The target is the co-chaperone DjlA N-terminal domain-containing protein from Hyphomicrobiales; the chain used here may be only one domain of it. The binder is a minibinder of 86 residues.

Target sequence: MENTVSLHQALIYGMVTITAVDAKVGDTELTRIGRLVQTLPVFKKFDPERLTHVTQECAEMLQVDGGLDAVLALIGEAVPADLTETAYALAVEIAVSDLNIAQEEVRFLARLRDALKLDKLVTSAIERSATARYQSS
Starting binder sequence: SIFDGLLAQTRKLKKRSTDPQEIKNYKLLIKKVKKLKKKVDAGDVDGAQKALKDVQEVSRLLGIEEPVKFFVAMVKIILALKKQAQ

Predicted structure:
């Protein structure tokens, strides 16, 4: 029985799950996941053709009772301490793309923070930085 | 939405096609994706699961099952999360 996933799987699970938690799942958000996987240094050795397969794995885990708890636990176990802020920032990047973070996304991010053992001050700073980059006026 | 993206791509492929049966199947896919979207928006998880199978079947008939797989996986995640929230 597999109790762990790779770093890349964990990062992708966070991104696809936050995409799906609110009512507005946009084509833009899916494009962003694909682009992040292709461009960020943390994904350098990840084969982008595996994105669909990893997403299918996440879907299967989420369909089981307690599946969201299980996915969050897997993320917390797989992400090493020096990349927990990266994992959180990727989820935030997806969530803040239109400046309006849904309540469901806020709730998921709080659970992700806890699974990653991140301090609330740190996660608030990450959220503010992402909001600042997407702000326009 | 992911539904609008798939619909736009499907309409583009339909416009390029010269095979009447293929055009008919693209029209059917558009209909099935619209039905799936309605079921998902309504929170009808069981109905959405059935509609998703229809989308997969028509995609197979059209030979585009592989590019549709990511869309299918995302809809399954959406439905799993909606069921948990109910």
């Amino acid at each position: 029985m597999e109790n762990t996933v790779s770093l890349h799987q964990a990062l992708i699970y966070g991104m696809v799950t936050i995409t799906a938690v609110d009512a507005k799942v946009g084509d833009t958000e899916l494009t962003r996941i694909g682009r992040l996987v292709q461009t960020l240094p943390v994904f350098k050795k990840f084969d982008p053709e595996r994105l669909t397969h990893v997403t299918q794995e996440c879907a299967e885990m989420l369909q089981v009772d307690g599946g969201l708890d299980a996915v969050l636990a897997l993320i917390g176990e797989a992400v090493p301490a020096d990349l927990t802020e990266t994992a959180y920032a990727l989820a935030v990047e997806i969530a803040v793309s239109d400046l309006n973070i849904a309540q469901e996304e806020v709730r998921f991010l709080a659970r992700l923070r806890d699974a990653l053992k991140l301090d609330k001050l740190v996660t608030s700073a990450i959220e503010r930085s992402a909001t600042a980059r997407y702000q326009s006026s | 939405s992911i539904f609008d993206g798939l619909l736009a791509q499907t309409r583009k492929l339909k416009k390029r096609s010269t095979d009447p049966q293929e055009i008919k199947n693209y029209k059917l896919l558009i209909k099935k994706v619209k039905k799936l979207k309605k079921k998902v928006d309504a929170g009808d998880v069981d109905g959405a699961q059935k509609a998703l199978k229809d989308v997969q079947e028509v995609s197979r008939l059209l030979g585009i099952e592989e590019p549709v797989k990511f869309f299918v996986a995302m809809v399954k995640i959406i439905l799993a999360l909606k069921k948990q929230a109910q």

The site is a mostly nonpolar patch on the target. Its helices supply Val16, Thr19, Ala20, Val21, Leu30, Leu51, Thr52, Thr55, Ala59 and Leu62, among others, and loops add Ala23, Val25 and Gly26. In the starting model, the binder covered this patch mainly with its fourth helix, through Phe70, Ala73, Met74, Ile77, Ile78, Ala80 and Leu81. Ile2, on the binder's first helix, packed against the target's Val25 and Leu30 and paired backbone to backbone with Val25.

Structures and rankings alike are computed: they express how good an interface is predicted to be, and no experiment stands behind them. Each design below was built on the current lead, meaning the best-ranked version up to that point.

## Design 1: valine in place of Ile78

This mutation ranked about the same as the starting binder, so the start stayed the current lead. Ile78 sits on the binder's fourth helix, where it packed on the target's Ala20 and Val25. The valine kept Ala20 and touched Ala23 instead of Val25. Both side chains are nonpolar and valine is only slightly smaller, which probably explains why so little changed.

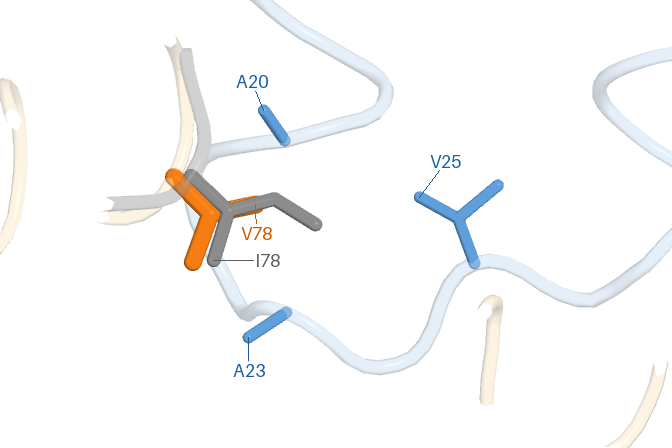
Close-up of valine in place of Ile78, with the old side chain in gray, the new one in orange and the target's Ala20, Ala23 and Val25 in blue. Here and below, any dashes link polar atoms that lie close in one sampled model; some don't hold up in repeat predictions, and the text doesn't count them.

## Design 2: arginine in place of Lys69, asparagine in place of Ile77

The pair ranked worse, and the current lead was kept. Both positions are on the fourth helix. Lys69 had only grazed the target's Thr52 and Gln56, and the arginine made no lasting contact. Ile77 had been buried against Val16, Ala20, Cys58, Ala59 and Leu62. In the new model the binder sat differently, and Asn77 hydrogen-bonded around Pro48 and Thr52 while packing on Glu49 and Thr52. A polar side chain is a poor match for the nonpolar pocket Ile77 had filled, which may be why the pose moved, but the two mutations can't be separated here.

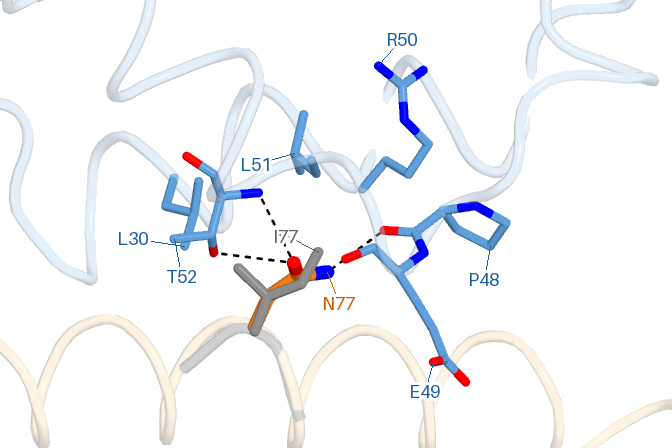
Close-up of asparagine in place of Ile77, the old binder laid onto the new pose, with the target's Leu30, Pro48, Glu49, Arg50, Leu51 and Thr52.

## Design 3: glutamine in place of Ala80

Here the predicted effect was strongly negative, and the lead did not change. Ala80, on the fourth helix, had packed closely on the target's Leu62 and Gln63. With glutamine there, the model no longer settled on a trustworthy placement for the binder, so there are no new contacts to read. The likely reason is size: glutamine is much bulkier than alanine at a spot that was already in close contact.

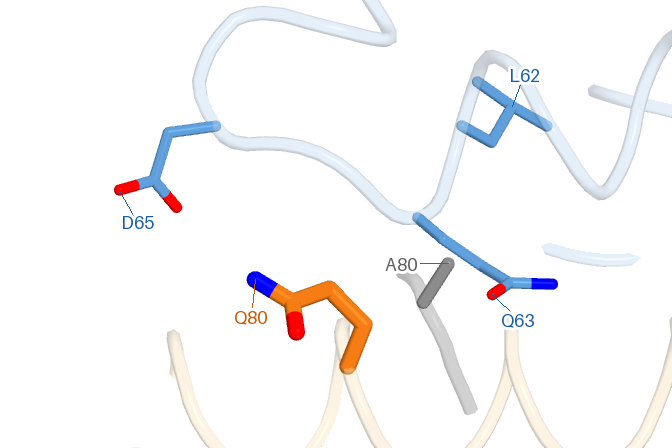
Close-up of glutamine in place of Ala80, with the target's Leu62, Gln63 and Asp65.

## Design 4: asparagine in place of Ala73, leucine in place of Ile77

This double mutation ranked far worse and was dropped. Ala73 had packed on the target's Thr55 and Gln56, and Ile77, one helical turn along, on Val16, Ala20, Cys58, Ala59 and Leu62. Neither new side chain could be placed with any confidence. Leucine is as nonpolar as isoleucine and differs only in shape, while asparagine brings polarity and bulk to a small alanine site. Either could have done the damage, and this design doesn't say which.

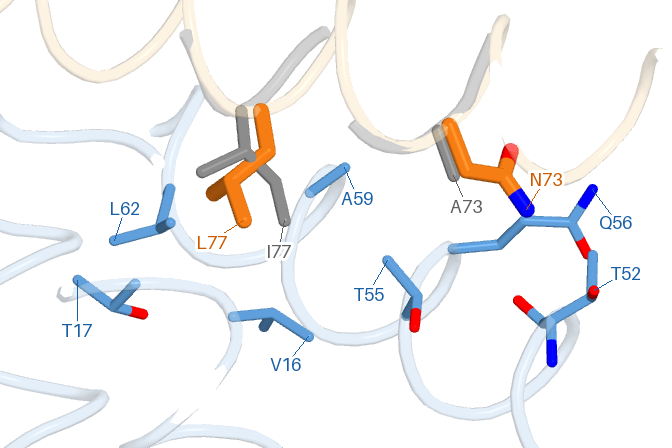
Close-up of leucine in place of Ile77 and asparagine in place of Ala73, the variant laid onto the earlier design's pose, with the target's Val16, Thr17, Thr52, Thr55, Gln56, Ala59 and Leu62.

## Design 5: lysine in place of Phe70

The design fell far below the current lead, which stood. Phe70, on the fourth helix, had laid its aromatic ring against the target's Leu30, Leu51, Thr52 and Thr55. Once lysine replaced it, the prediction gave no reliable pose. Swapping a large nonpolar ring for a charged chain presumably removed packing that the leucines had relied on.

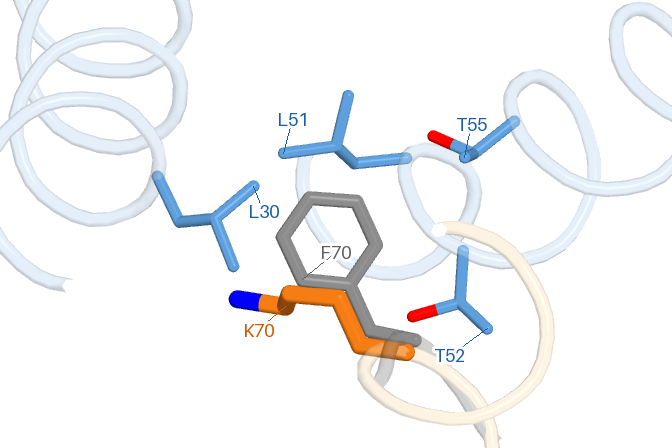
Close-up of lysine in place of Phe70, with the target's Leu30, Leu51, Thr52 and Thr55.

## Design 6: tryptophan in place of Ser1

Tryptophan at the first residue ranked worse, and the lead was retained. Ser1 lies in the loop before the first helix and had made only passing contact with the target's Val25, Gly26 and Asp27. The tryptophan packed on Ala23 instead. So the design gained a real contact and still lost ground; the contacts alone don't explain why.

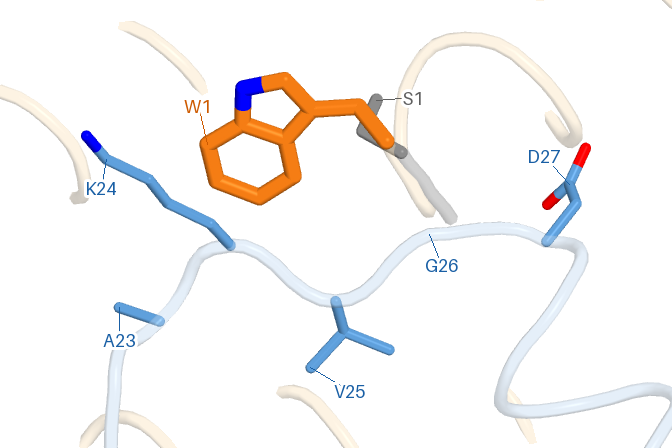
Close-up of tryptophan in place of Ser1, with the target's Ala23, Lys24, Val25, Gly26 and Asp27.

## Design 7: methionine in place of Lys76

This one ranked better and became the current lead. Lys76 is on the fourth helix, and it had only skimmed the target's Ala59 and Gln63. Methionine packed properly on Ala59, and the backbone at position 76 formed a hydrogen bond to Gln63. A plausible reading is that an uncharged, nonpolar chain suits the surface beside Ala59 better than a lysine does.

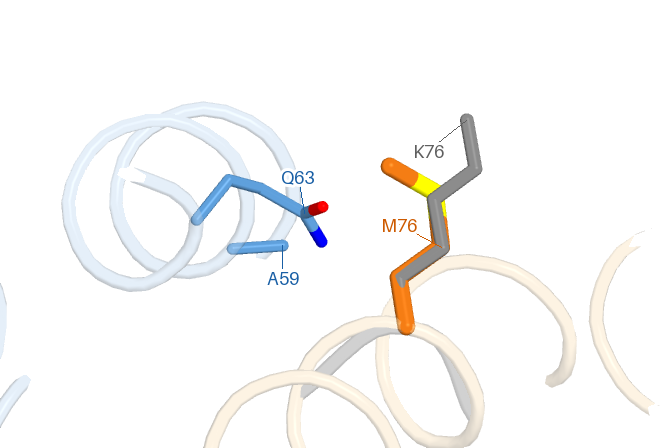
Close-up of methionine in place of Lys76, with the target's Ala59 and Gln63.

## Design 8: serine in place of Gly5, valine in place of Ile78

The predicted effect of this pair was positive, and both mutations were carried forward. Gly5, on the first helix, had been no more than a near neighbor of the target's Asp27; Ser5 hydrogen-bonded to it. On the fourth helix, Ile78 had packed on Ala20, Ala23 and Val25, and Val78 kept the two alanines. Serine's polar hydroxyl is a sensible partner for an aspartate, so it may have driven the gain. The valine had made little difference in Design 1, but that was on an earlier lead, and serine was never tried by itself.

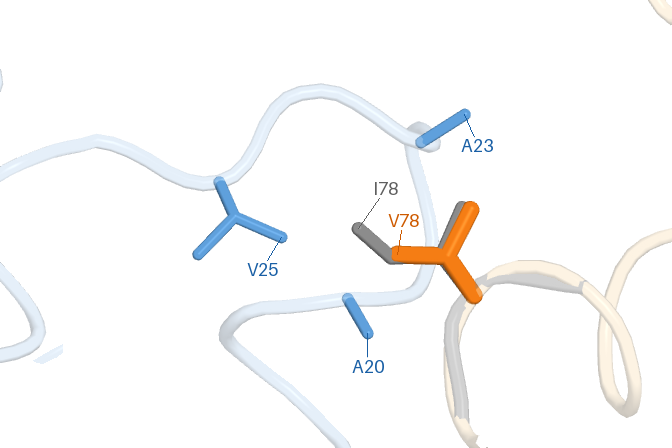
Close-up of valine in place of Ile78, with the target's Ala20, Ala23 and Val25.

## Design 9: serine in place of Phe70, alanine in place of Leu81

Together these ranked far worse, leaving the lead as it was. Phe70 had packed on the target's Leu30, Thr52 and Thr55, and Leu81, near the far end of the same helix, on Thr17, Ala20, Val21 and Leu68. After the change, no dependable pose remained. Both mutations cut a large nonpolar side chain down to a small one, so lost packing is the probable cause. The share owed to Leu81 is unknown.

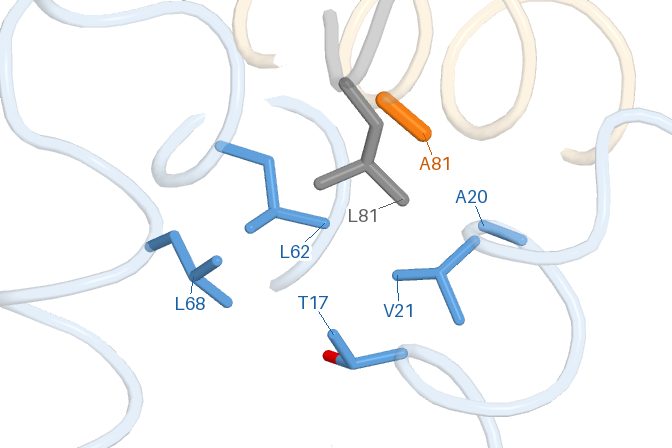
Close-up of alanine in place of Leu81, with the target's Thr17, Ala20, Val21, Leu62 and Leu68.

## Design 10: asparagine in place of Gln49

Nothing much happened: the design ranked level with the current lead and did not replace it. Gln49 is on the third helix and had no lasting contact with the target, and neither did Asn49. The two residues are chemically alike, and the position appears to lie outside the interface.

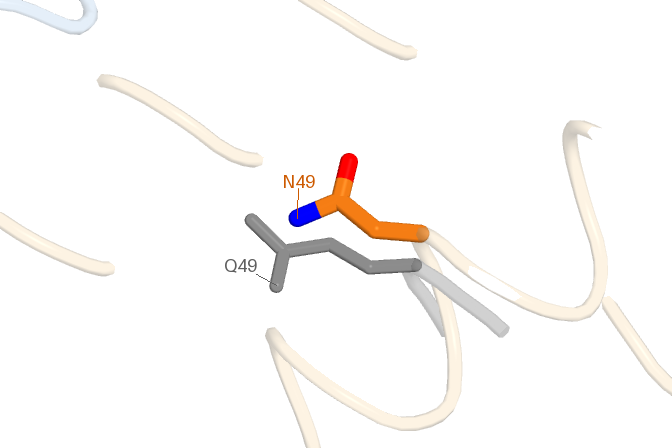
Close-up of asparagine in place of Gln49, where no target residue is close enough to be drawn.

## Design 11: serine in place of Met74

The predicted effect was negative, and large; the lead held. Met74 sits mid-interface on the fourth helix, where it had packed on the target's Val16, Thr19, Val25 and Leu30. With serine there, the binder had no convincing placement. Serine is short and polar, so it probably could not fill the space among those mostly nonpolar residues.

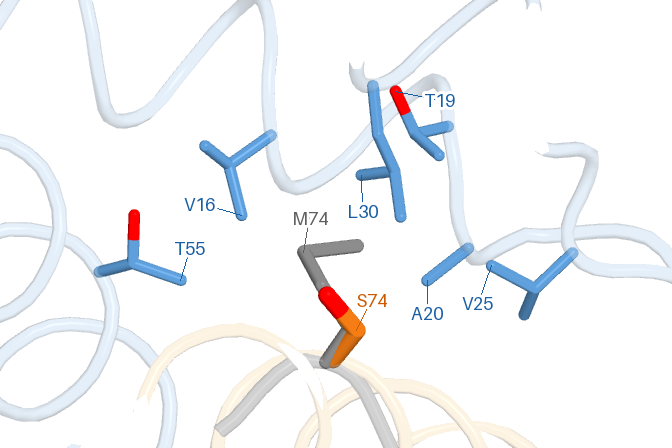
Close-up of serine in place of Met74, with the target's Val16, Thr19, Ala20, Val25, Leu30 and Thr55.

## Design 12: leucine in place of Met74

Leucine at the same position ranked worse, though not as badly as serine, and the current lead remained. Leu74 still packed on the target's Val16 and Leu30 and picked up Thr55, but it gave up Thr19 and Val25. Nearby, Phe70 gained Leu51. Leucine is nonpolar too, so polarity isn't the issue; methionine's longer, unbranched chain may simply fit this spot better.

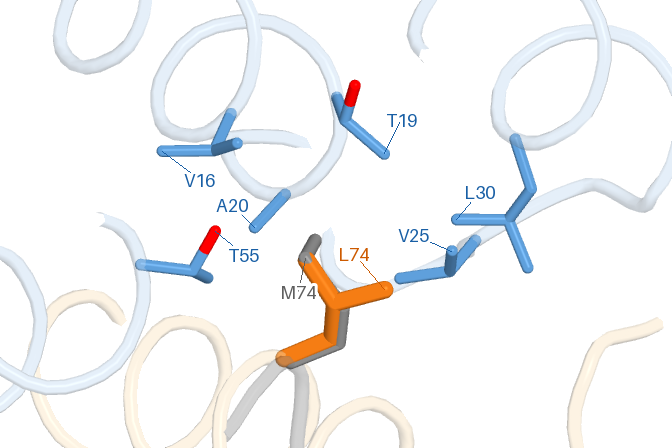
Close-up of leucine in place of Met74, with the target's Val16, Thr19, Ala20, Val25, Leu30 and Thr55.

## Design 13: lysine in place of Ile77

Lysine here ranked far worse and was not kept. Ile77 had still been packing on the target's Val16, Ala20, Cys58, Ala59 and Leu62, and the lysine variant had no pose worth trusting. This was a single mutation, so the loss belongs to position 77. A charge set against such a nonpolar group is the likely problem.

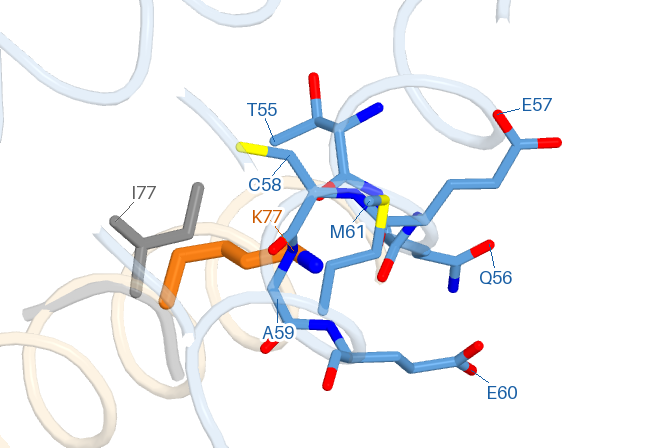
Close-up of lysine in place of Ile77, the variant laid onto the earlier design's pose, with the target's Thr55, Gln56, Glu57, Cys58, Ala59, Glu60 and Met61.

## Design 14: glutamine in place of Ile77

Glutamine also ranked far worse, and the lead stayed put. The same five target contacts were at stake, and again the model failed to place the binder convincingly. Glutamine carries no charge, which suggests that polarity alone is enough to spoil this position.

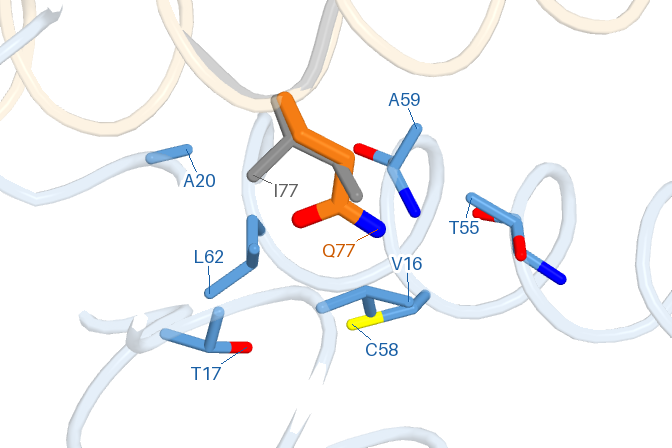
Close-up of glutamine in place of Ile77, the variant laid onto the earlier design's pose, with the target's Val16, Thr17, Ala20, Thr55, Cys58, Ala59 and Leu62.

## Design 15: asparagine in place of Lys69

This design ranked worse than the current lead, which was kept. Like Lys69 before it, Asn69 only brushed the target's Thr52 and Gln56, while the neighboring Phe70 gained contact with Leu51. Nothing in those contacts accounts for the drop.

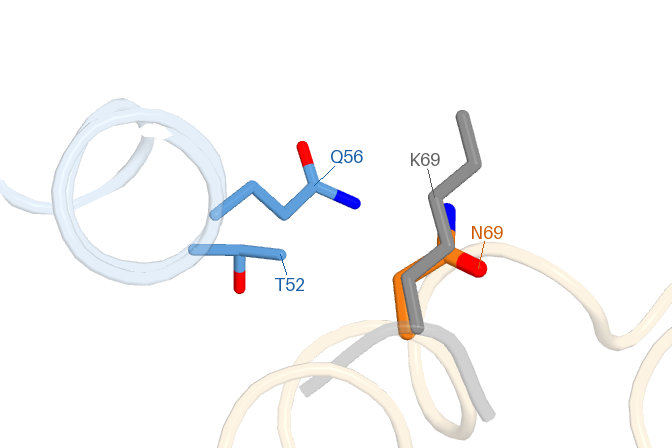
Close-up of asparagine in place of Lys69, with the target's Thr52 and Gln56.

## Design 16: methionine in place of Lys82

Methionine ranked better and took over as the current lead. Position 82 is near the end of the fourth helix, and both the lysine and the methionine touched the target's Ala23 only lightly. Elsewhere, Gln84 lost a side-chain hydrogen bond to the backbone of Leu62. The contacts therefore don't explain the gain.

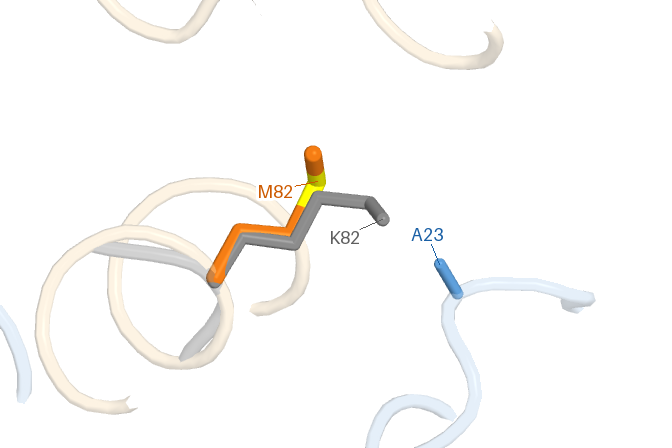
Close-up of methionine in place of Lys82, with the target's Ala23.

## The final design

Design 16 was the best overall, and it ranked far better than the start. It carries four mutations: serine at 5, methionine at 76, valine at 78 and methionine at 82.

Final binder sequence: SIFDSLLAQTRKLKKRSTDPQEIKNYKLLIKKVKKLKKKVDAGDVDGAQKALKDVQEVSRLLGIEEPVKFFVAMVMIVLALMKQAQ

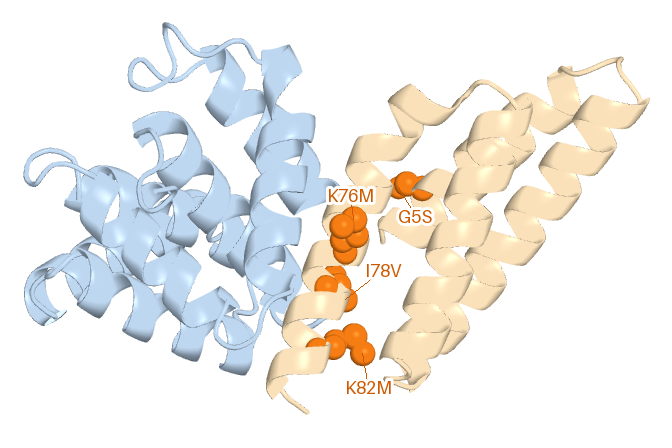
The whole final complex, with the target in pale blue, the binder in pale orange and the side chains that differ from the start as orange spheres.

## What this target wants from a binder

The predictions favor a nonpolar helix laid across the patch. Position 77 needs isoleucine or something close to it: lysine and glutamine each failed alone, and asparagine did poorly in a pair. Leucine was tried only alongside a mutation at Ala73, so it remains an open question. Position 70 wants a large aromatic side chain against Leu30, Thr52 and Thr55, and lysine is one to avoid. Position 74 favors methionine, with leucine second and serine far behind. Position 80 should stay small.

At the edges, methionine was predicted to beat lysine at 76 and 82, though only at 76 do the contacts suggest why. Serine at 5 offers a polar partner for the target's Asp27, but its benefit was never separated from that of valine at 78. Lys69 is best left alone, and a bulky tryptophan at position 1 did not help. Leu81 and Ala73 pack well in the model, but they were changed only in pairs, so their individual importance is still a guess.